# Shaping a minibinder for a rice Dicer domain

The target is the RNase III domain of rice endoribonuclease Dicer homolog 4.

Target sequence: IAGLEELIGYKFKHKGLLLQAFVHPSFSQHSGGCYQRLEFLGDAVLEYVITSYLYSTYPDIKPGQITDLRSLAVGNDSLAYAAVEKSIHKHLIKDSNHLTSAISKFEMYVKLSNSEKDLLEEPACPKALGDIVESCIGAVLLDSG

Starting 63-residue minibinder: QIKPFDEELLKKIAEFSGGNEFLVSIAADLLQRLMRSEEFRDIINGRALSPDRLRRFRRRRRR

The predicted pose of the binder on its target:
Amino acid sequence: IAGLEELIGYKFKHKGLLLQAFVHPSFSQHSGGCYQRLEFLGDAVLEYVITSYLYSTYPDIKPGQITDLRSLAVGNDSLAYAAVEKSIHKHLIKDSNHLTSAISKFEMYVKLSNSEKDLLEEPACPKALGDIVESCIGAVLLDSG
Amino acid sequence: QIKPFDEELLKKIAEFSGGNEFLVSIAADLLQRLMRSEEFRDIINGRALSPDRLRRFRRRRRR
Repeated sequence: IAGLEELIGYKFKHKGLLLQAFVHPSFSQHSGGCYQRLEFLGDAVLEYVITSYLYSTYPDIKPGQITDLRSLAVGNDSLAYAAVEKSIHKHLIKDSNHLTSAISKFEMYVKLSNSEKDLLEEPACPKALGDIVESCIGAVLLDSG
Repeated sequence: QIKPFDEELLKKIAEFSGGNEFLVSIAADLLQRLMRSEEFRDIINGRALSPDRLRRFRRRRRR
């Protein structure tokens, strides 16, 4: 818990929220629920921030362009990369061998040099990695609010 | 040319993020990755992307 708070840069008043944010739906043993509701909240907050930035920074582009830029910025792959770069992927609580293998494969790919990446096909981005980025955002919002 | 992730970008993100440092950090990473992409240059200049490429980058919505 403390190590995760350092990675996030926020010290939780309600540690249960932080724990919930990292519980994958495959892990049925946690009575506090999984990350999905927090993820839904975090998604809205992140999209607001990205949209606000794009609107303010590029006043001459059209709504369709903003929609496309937002979709690229908040894409599953971009979020998954962020999870690995922040090292929060290591704290995912899960009960799925397929997910564990997928995360391992994605992490190894992310850590390759650009020349090594050019030689390989990018593996599928595990959706759970992006989900925990968003659920963290949601958890911080609720705890701080 | 390299656009360092400068103070002005961080200030704009922080303005919209309400003091949430994690949110600021995530938003900054996502926007930096976006602005480095070829798709960004195409979209900002009004050039059409193939529908296939747009679908690959669209997020799956949760119910």

All structures and binding outcomes here are computed, not measured.

The binder has four helices. Helix 1 lies against target Tyr53, while helix 2 lays Phe22, Leu23, Ile26, Leu30, Leu31 and Leu34 along a largely hydrophobic surface. Helix 3 meets target Tyr58 and Leu69, and arginines in helix 4 and the tail reach acidic target residues. Each step mutates the current lead, the best design so far.

## The outer helices

Problem: Binder Phe16 rests on target Val49, Ser52 and Tyr53, and binder Phe57 on target Leu72. Does Phe16Arg/Phe57Ile gain or lose predicted affinity?

Solution: It gains predicted affinity and becomes the lead. Arg16 has no stable partner, Ile57 touches target Ser71 and Leu72, and binder Lys3 now hydrogen-bonds to target Thr57 and Tyr58. The binder may settle differently, but neither mutation can be credited alone.

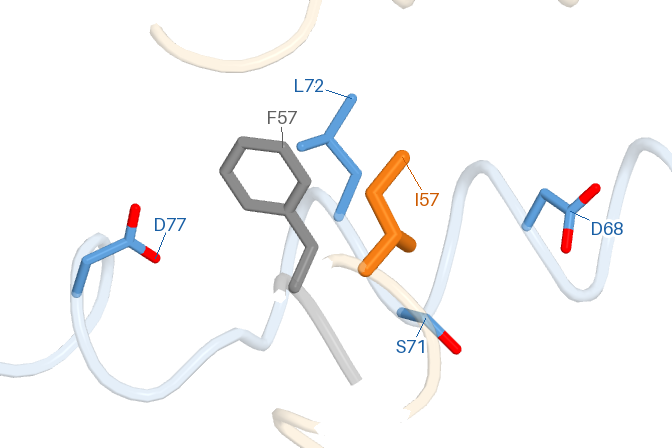
Phe57Ile, with the old side chain gray, the new one orange, and target Asp68, Ser71, Leu72 and Asp77 blue. The close-ups each come from a single predicted structure, whose polar contacts are dashed; the discussion ignores those that don't recur across predictions.

Problem: Binder Arg60 forms a salt bridge with target Asp77. Following Arg60Gln, how does binding compare with the current lead?

Solution: Modelled binding is better, and the mutation is kept. Gln60 touches target Gly75 and hydrogen-bonds to the backbone of Asp77 and Asn76, as well as the Asp77 side chain. Binder Arg62 and Arg63 also gain contacts. A shorter, neutral amide probably fits this spot more closely and helps position the tail.

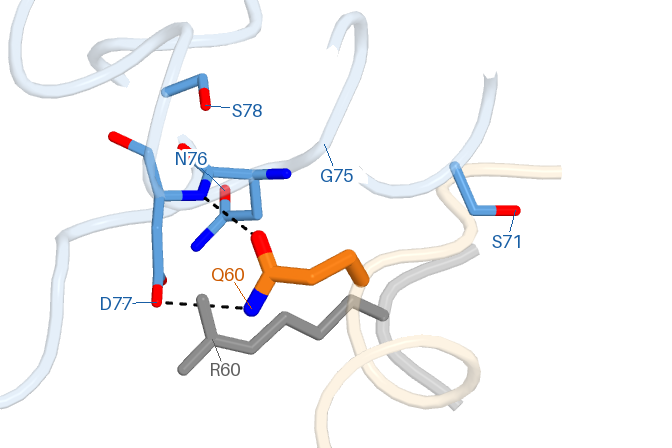
Arg60Gln beside target Gly75, Asn76 and Asp77.

## The central helix and its flanks

Problem: Binder Leu30 sits among target Leu46, Ala73, Ser78 and Leu79, and binder Ile57 against target Asp68 and Leu72. Is Leu30Met/Ile57Phe predicted to be an improvement?

Solution: No, it is a large predicted setback. Met30 trades target Ala73 for Val74, Phe57 touches only target Leu72, and binder Asp29 and Arg33 lose polar bonds. Either new shape could be displacing its neighbours.

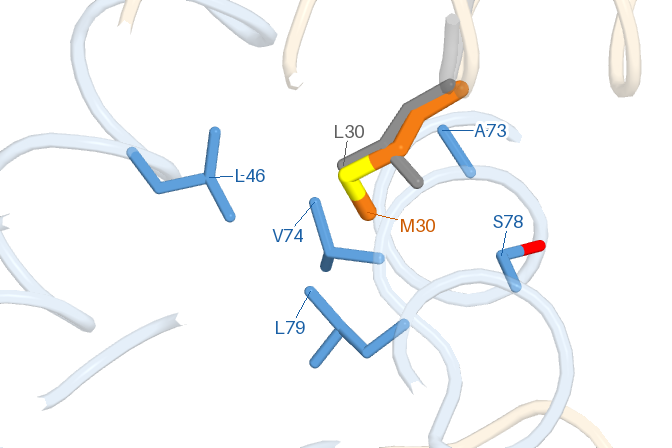
Leu30Met among target Leu46, Ala73, Val74, Ser78 and Leu79.

Problem: Binder Leu9 touches target Tyr53 and Ser56, and binder Leu31 touches target Ile50 and Tyr53. Does Leu9Met/Leu31Arg reduce predicted affinity?

Solution: Yes, predicted affinity falls sharply. Both new residues retain only target Tyr53. A charge on hydrophobic surface is the likelier culprit, although the pair does not isolate it.

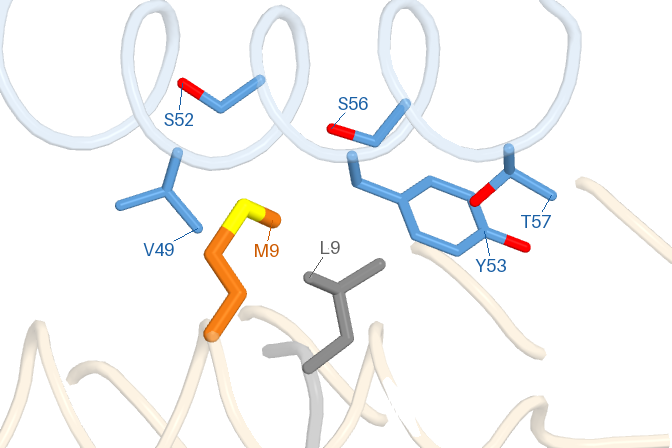
Leu9Met near target Tyr53 and Ser56.

Problem: Binder Glu21 has no lasting target contact, while Gln60 bonds to target Asn76 and Asp77. Is Glu21Ser/Gln60Arg expected to gain or lose affinity?

Solution: It is expected to lose affinity. Ser21 grazes target Gly9, Arg60 finds no stable partner, and binder Arg62 loses contacts. Removing the glutamine's hydrogen bonds plausibly loosens the tail.

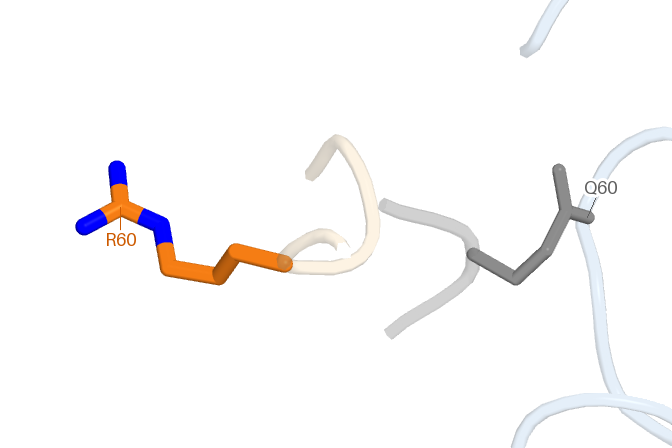
Gln60Arg, with the old binder overlaid on the new pose and no target residue near enough to draw.

Problem: Binder Leu23 nestles against target Val45, Val49 and Ile137, and binder Ile57 against target Asp68 and Leu72. How does Leu23Tyr/Ile57Phe compare with the current lead?

Solution: Computed binding is far worse. Tyr23 keeps the same partners, Phe57 loses target Asp68, and binder Gln60 loses bonds to target Asp77. Either ring may be too bulky for its site.

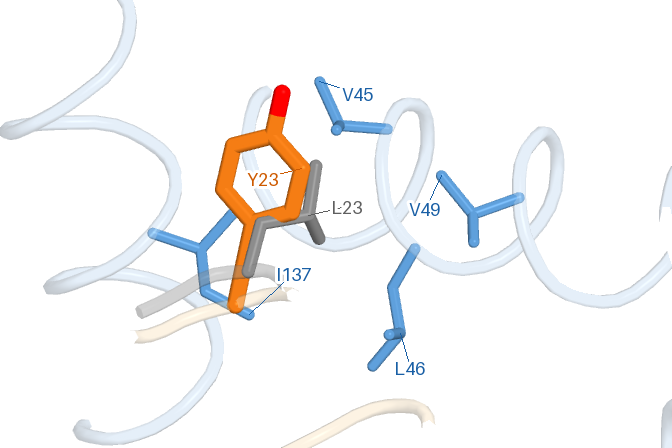
Leu23Tyr among target Val45, Leu46, Val49 and Ile137.

Problem: Binder Ser25 hydrogen-bonds to target Lys86, and binder Gln60 to target Asn76 and Asp77. Is Ser25Glu/Gln60Arg a predicted improvement?

Solution: No, the prediction is a step backward. Glu25 forms a salt bridge with target Lys86, but binder Asp29 loses its own, and Arg60 disengages. One bridge seems merely to replace another while the glutamine's bonds disappear.

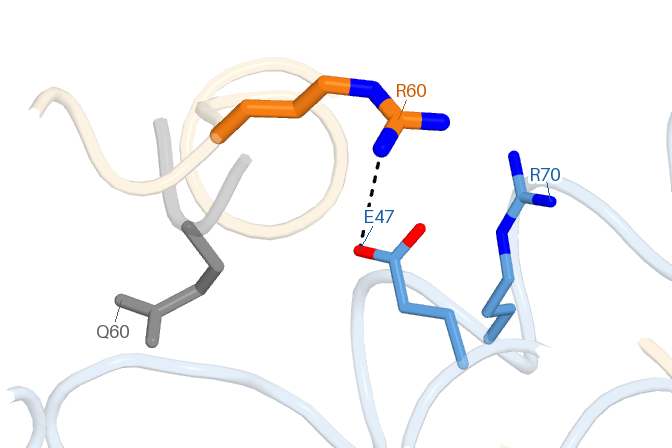
Gln60Arg with target Glu47 and Arg70, the old binder overlaid on the new pose.

## The chain ends and the hydrophobic surface

Problem: Binder Lys3 hydrogen-bonds to target Thr57 and Tyr58, and binder Leu34 touches target Leu69, Leu72 and Ala73. Does Lys3Arg/Leu34Val reduce modelled affinity?

Solution: No, modelled affinity is about the same, and the lead stays. Arg3 reproduces the lysine's contacts, while Val34 gives up target Leu69. Both mutations apparently preserve enough of the original chemistry.

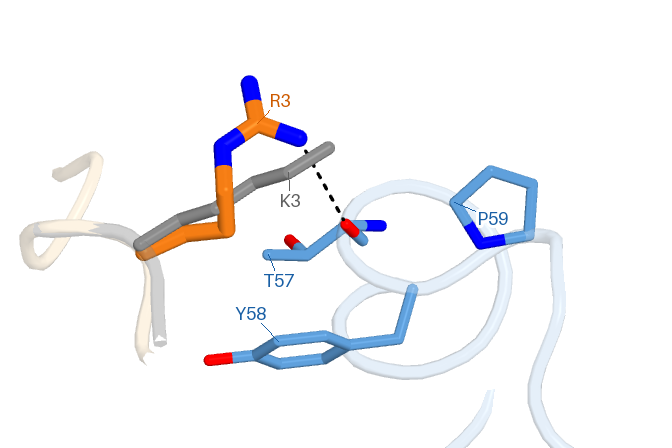
Lys3Arg beside target Thr57, Tyr58 and Pro59.

Problem: Binder Asp6 bonds through its backbone to target Tyr53, and binder Phe22 lies on target Ile8, Cys136 and Ile137. Does Asp6Tyr/Phe22Trp gain or lose predicted affinity?

Solution: It loses predicted affinity. Trp22 adds contacts, including a hydrogen bond to the backbone of target Val133, but Tyr6 detaches and binder Lys3 loses its hydrogen bonds. The loss at the N-terminus may outweigh anything the larger ring adds.

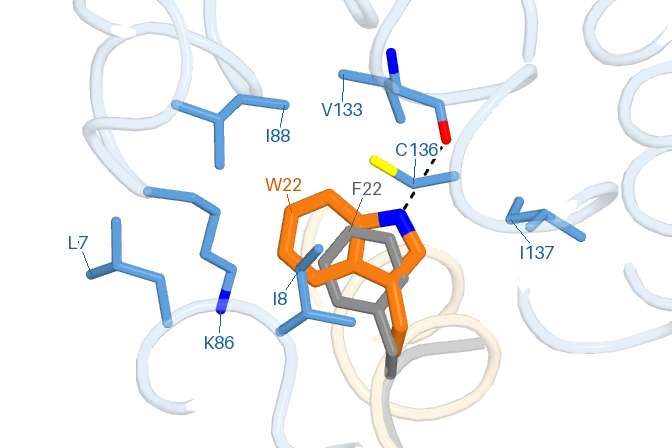
Phe22Trp among target Ile8, Lys86, Ile88, Val133, Cys136 and Ile137.

Problem: Binder Arg63 pairs with target Glu39 and Asp43, touches target Phe40 and lies near the positive target Lys127. Following Arg63Tyr, how does binding compare?

Solution: It is predicted to bind comparably and is not kept. Tyr63 hydrogen-bonds to target Glu39 and still touches target Phe40 and Asp43. Relief from charge repulsion may offset the lost salt bridges.

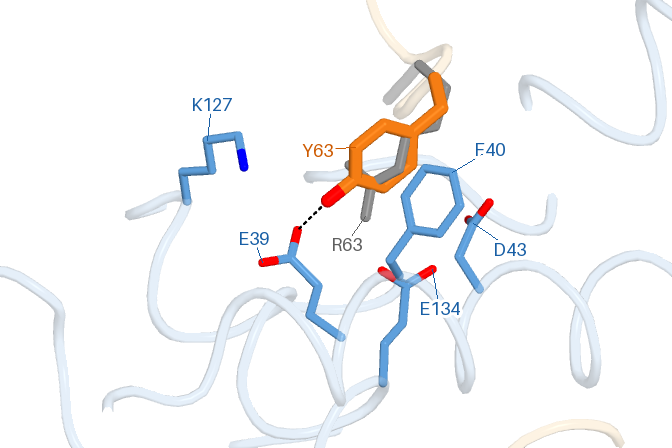
Arg63Tyr near target Glu39, Phe40, Asp43 and Lys127.

Problem: Binder Leu9 leans on target Tyr53 and Ser56. Is Leu9Thr predicted to improve on the current lead?

Solution: No, the predictions are roughly equal, so leucine stays. Thr9 still reaches target Tyr53, suggesting that a large hydrophobic side chain is optional here.

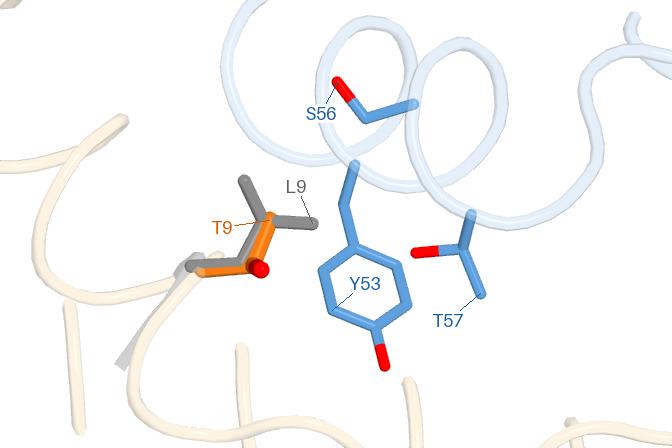
Leu9Thr beside target Tyr53, Ser56 and Thr57.

## Around target Asp68 and Leu69

Problem: Binder Ile57 rests against target Asp68 and Leu72. Does Ile57His reduce computed affinity?

Solution: Yes, computed affinity drops. His57 holds no stable contact, and binder Gln60 loses backbone bonds. This lone mutation suggests that isoleucine helps seat helix 4 in a way a polar ring does not.

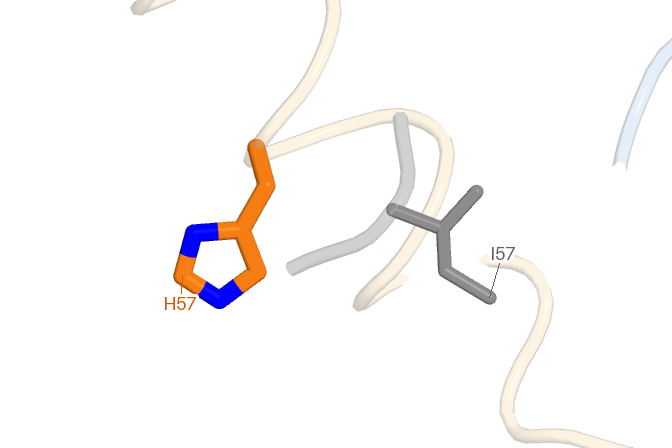
Ile57His, with the old binder overlaid on the new pose and no target residue near enough to draw.

Problem: Binder Pro4 brushes target Tyr53, and binder Ile44 touches target Tyr58 and Leu69. Is Pro4Phe/Ile44Val expected to gain or lose affinity?

Solution: Neither is predicted, and the lead stands. Phe4 only skims target Tyr53, and Val44 keeps just target Tyr58. The ring appears to add little, and the isoleucine's extra reach seems dispensable.

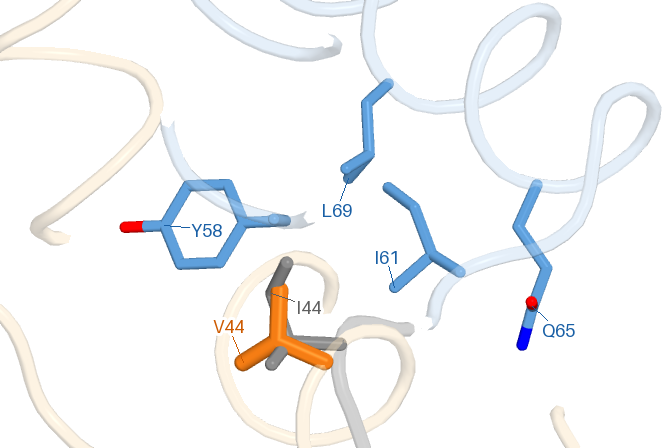
Ile44Val near target Tyr58, Ile61, Gln65 and Leu69.

Problem: Binder Ile57 touches target Asp68 and Leu72, and binder Arg58 forms a salt bridge with that aspartate. How does Ile57Leu/Arg58Glu compare with the current lead?

Solution: Modelled binding is worse. Leu57 touches target Ser71 and Leu72, Glu58 has no lasting partner, and binder Gln60 loses bonds. Reversing the charge opposite an aspartate is a likely cause, though leucine may contribute.

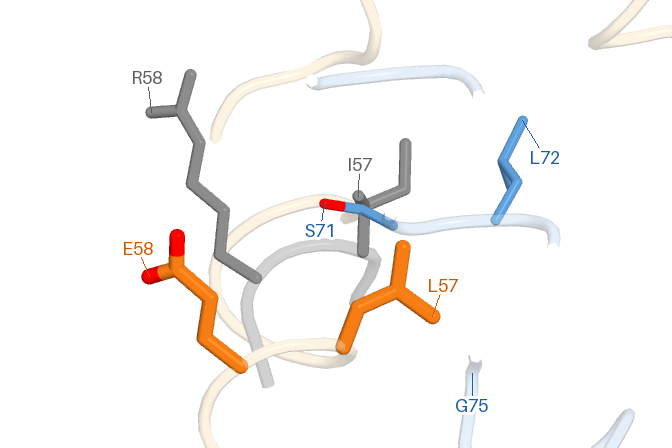
Ile57Leu/Arg58Glu with target Ser71, Leu72 and Gly75, the old binder overlaid on the new pose.

Problem: Binder Phe22 lies on target Ile8, Cys136 and Ile137, and binder Arg58 pairs with target Asp68. Is Phe22Tyr/Arg58Glu a predicted improvement?

Solution: No, it is a predicted setback. Tyr22 keeps its partners and hydrogen-bonds to the backbone of target Val133, but Glu58 again disengages. The repeated loss points toward the missing salt bridge without proving it responsible.

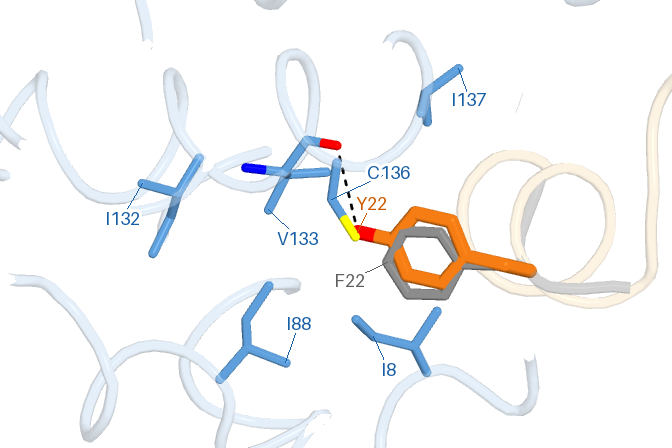
Phe22Tyr among target Ile8, Val133, Cys136 and Ile137.

## Beside target Tyr48 and Tyr58

Problem: Binder Ser17 touches target Tyr48, and binder Ile44 touches target Tyr58 and Leu69. Does Ser17Val/Ile44Val reduce predicted affinity?

Solution: No, it raises predicted affinity, and both mutations enter the lead. Val17 lies against target Tyr48, while Val44 retains only target Tyr58. Since Ile44Val was earlier part of a neutral pair, the gain plausibly comes from Val17 offering the aromatic ring a more hydrophobic partner, but no variant tests it alone.

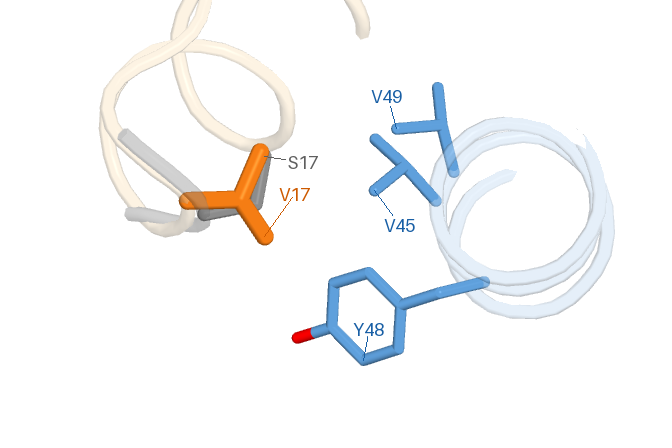
Ser17Val beside target Val45, Tyr48 and Val49.

Problem: Binder Val44 touches target Tyr58, and binder Gln60 bonds to target Asn76 and Asp77. Does Val44Ile/Gln60Arg gain or lose modelled affinity?

Solution: It loses modelled affinity. Ile44 adds target Ile61 and Leu69, but Arg60 has no steady partner and binder Arg62 loses its salt bridge to target Glu39. The extra packing apparently cannot make up for losing the glutamine.

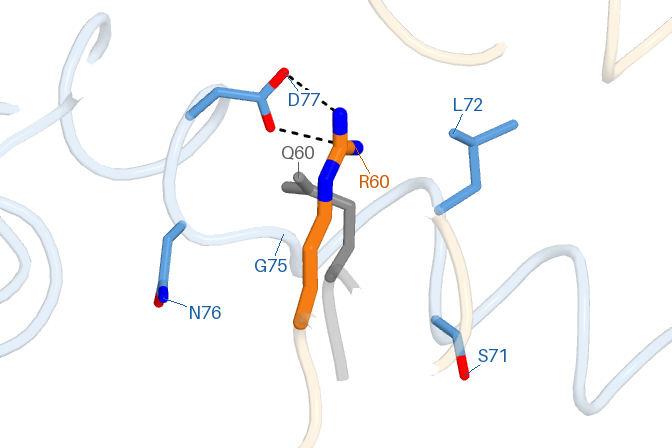
Gln60Arg near target Gly75, Asn76 and Asp77.

## The whole interface

The best design carries Phe16Arg/Ser17Val/Ile44Val/Phe57Ile/Arg60Gln. It is predicted to bind far better than the start, with a confidently modelled interface.

Final sequence: QIKPFDEELLKKIAERVGGNEFLVSIAADLLQRLMRSEEFRDIVNGRALSPDRLRRIRRQRRR

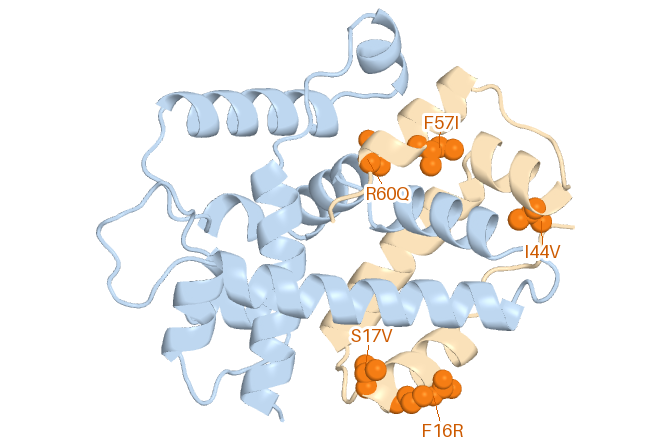
The final complex, with the target pale blue, the binder pale orange and mutated side chains as orange spheres.

What does this target want? The predictions favor a hydrophobic face on binder helix 2, with Phe22, Leu23, Ile26, Leu30, Leu31 and Leu34, flanked by Val17 against target Tyr48. At binder position 3, lysine or arginine can bond to target Thr57 and Tyr58.

On helix 4 they favor Ile57, a positive Arg58 facing target Asp68 and, most clearly, Gln60 hydrogen-bonding to target Asn76 and Asp77. Binder Arg62 and Arg63 then meet the acidic patch of target Glu39, Asp43, Asp131 and Glu134.

Binder positions 9, 34 and 44 appear to tolerate smaller side chains, and 63 accepts tyrosine. The predictions disfavor arginine at 60 and histidine at 57. On the weaker evidence of paired mutations, they also disfavor tyrosine at 6 or 23, methionine at 30, arginine at 31, phenylalanine at 57 and glutamate at 58.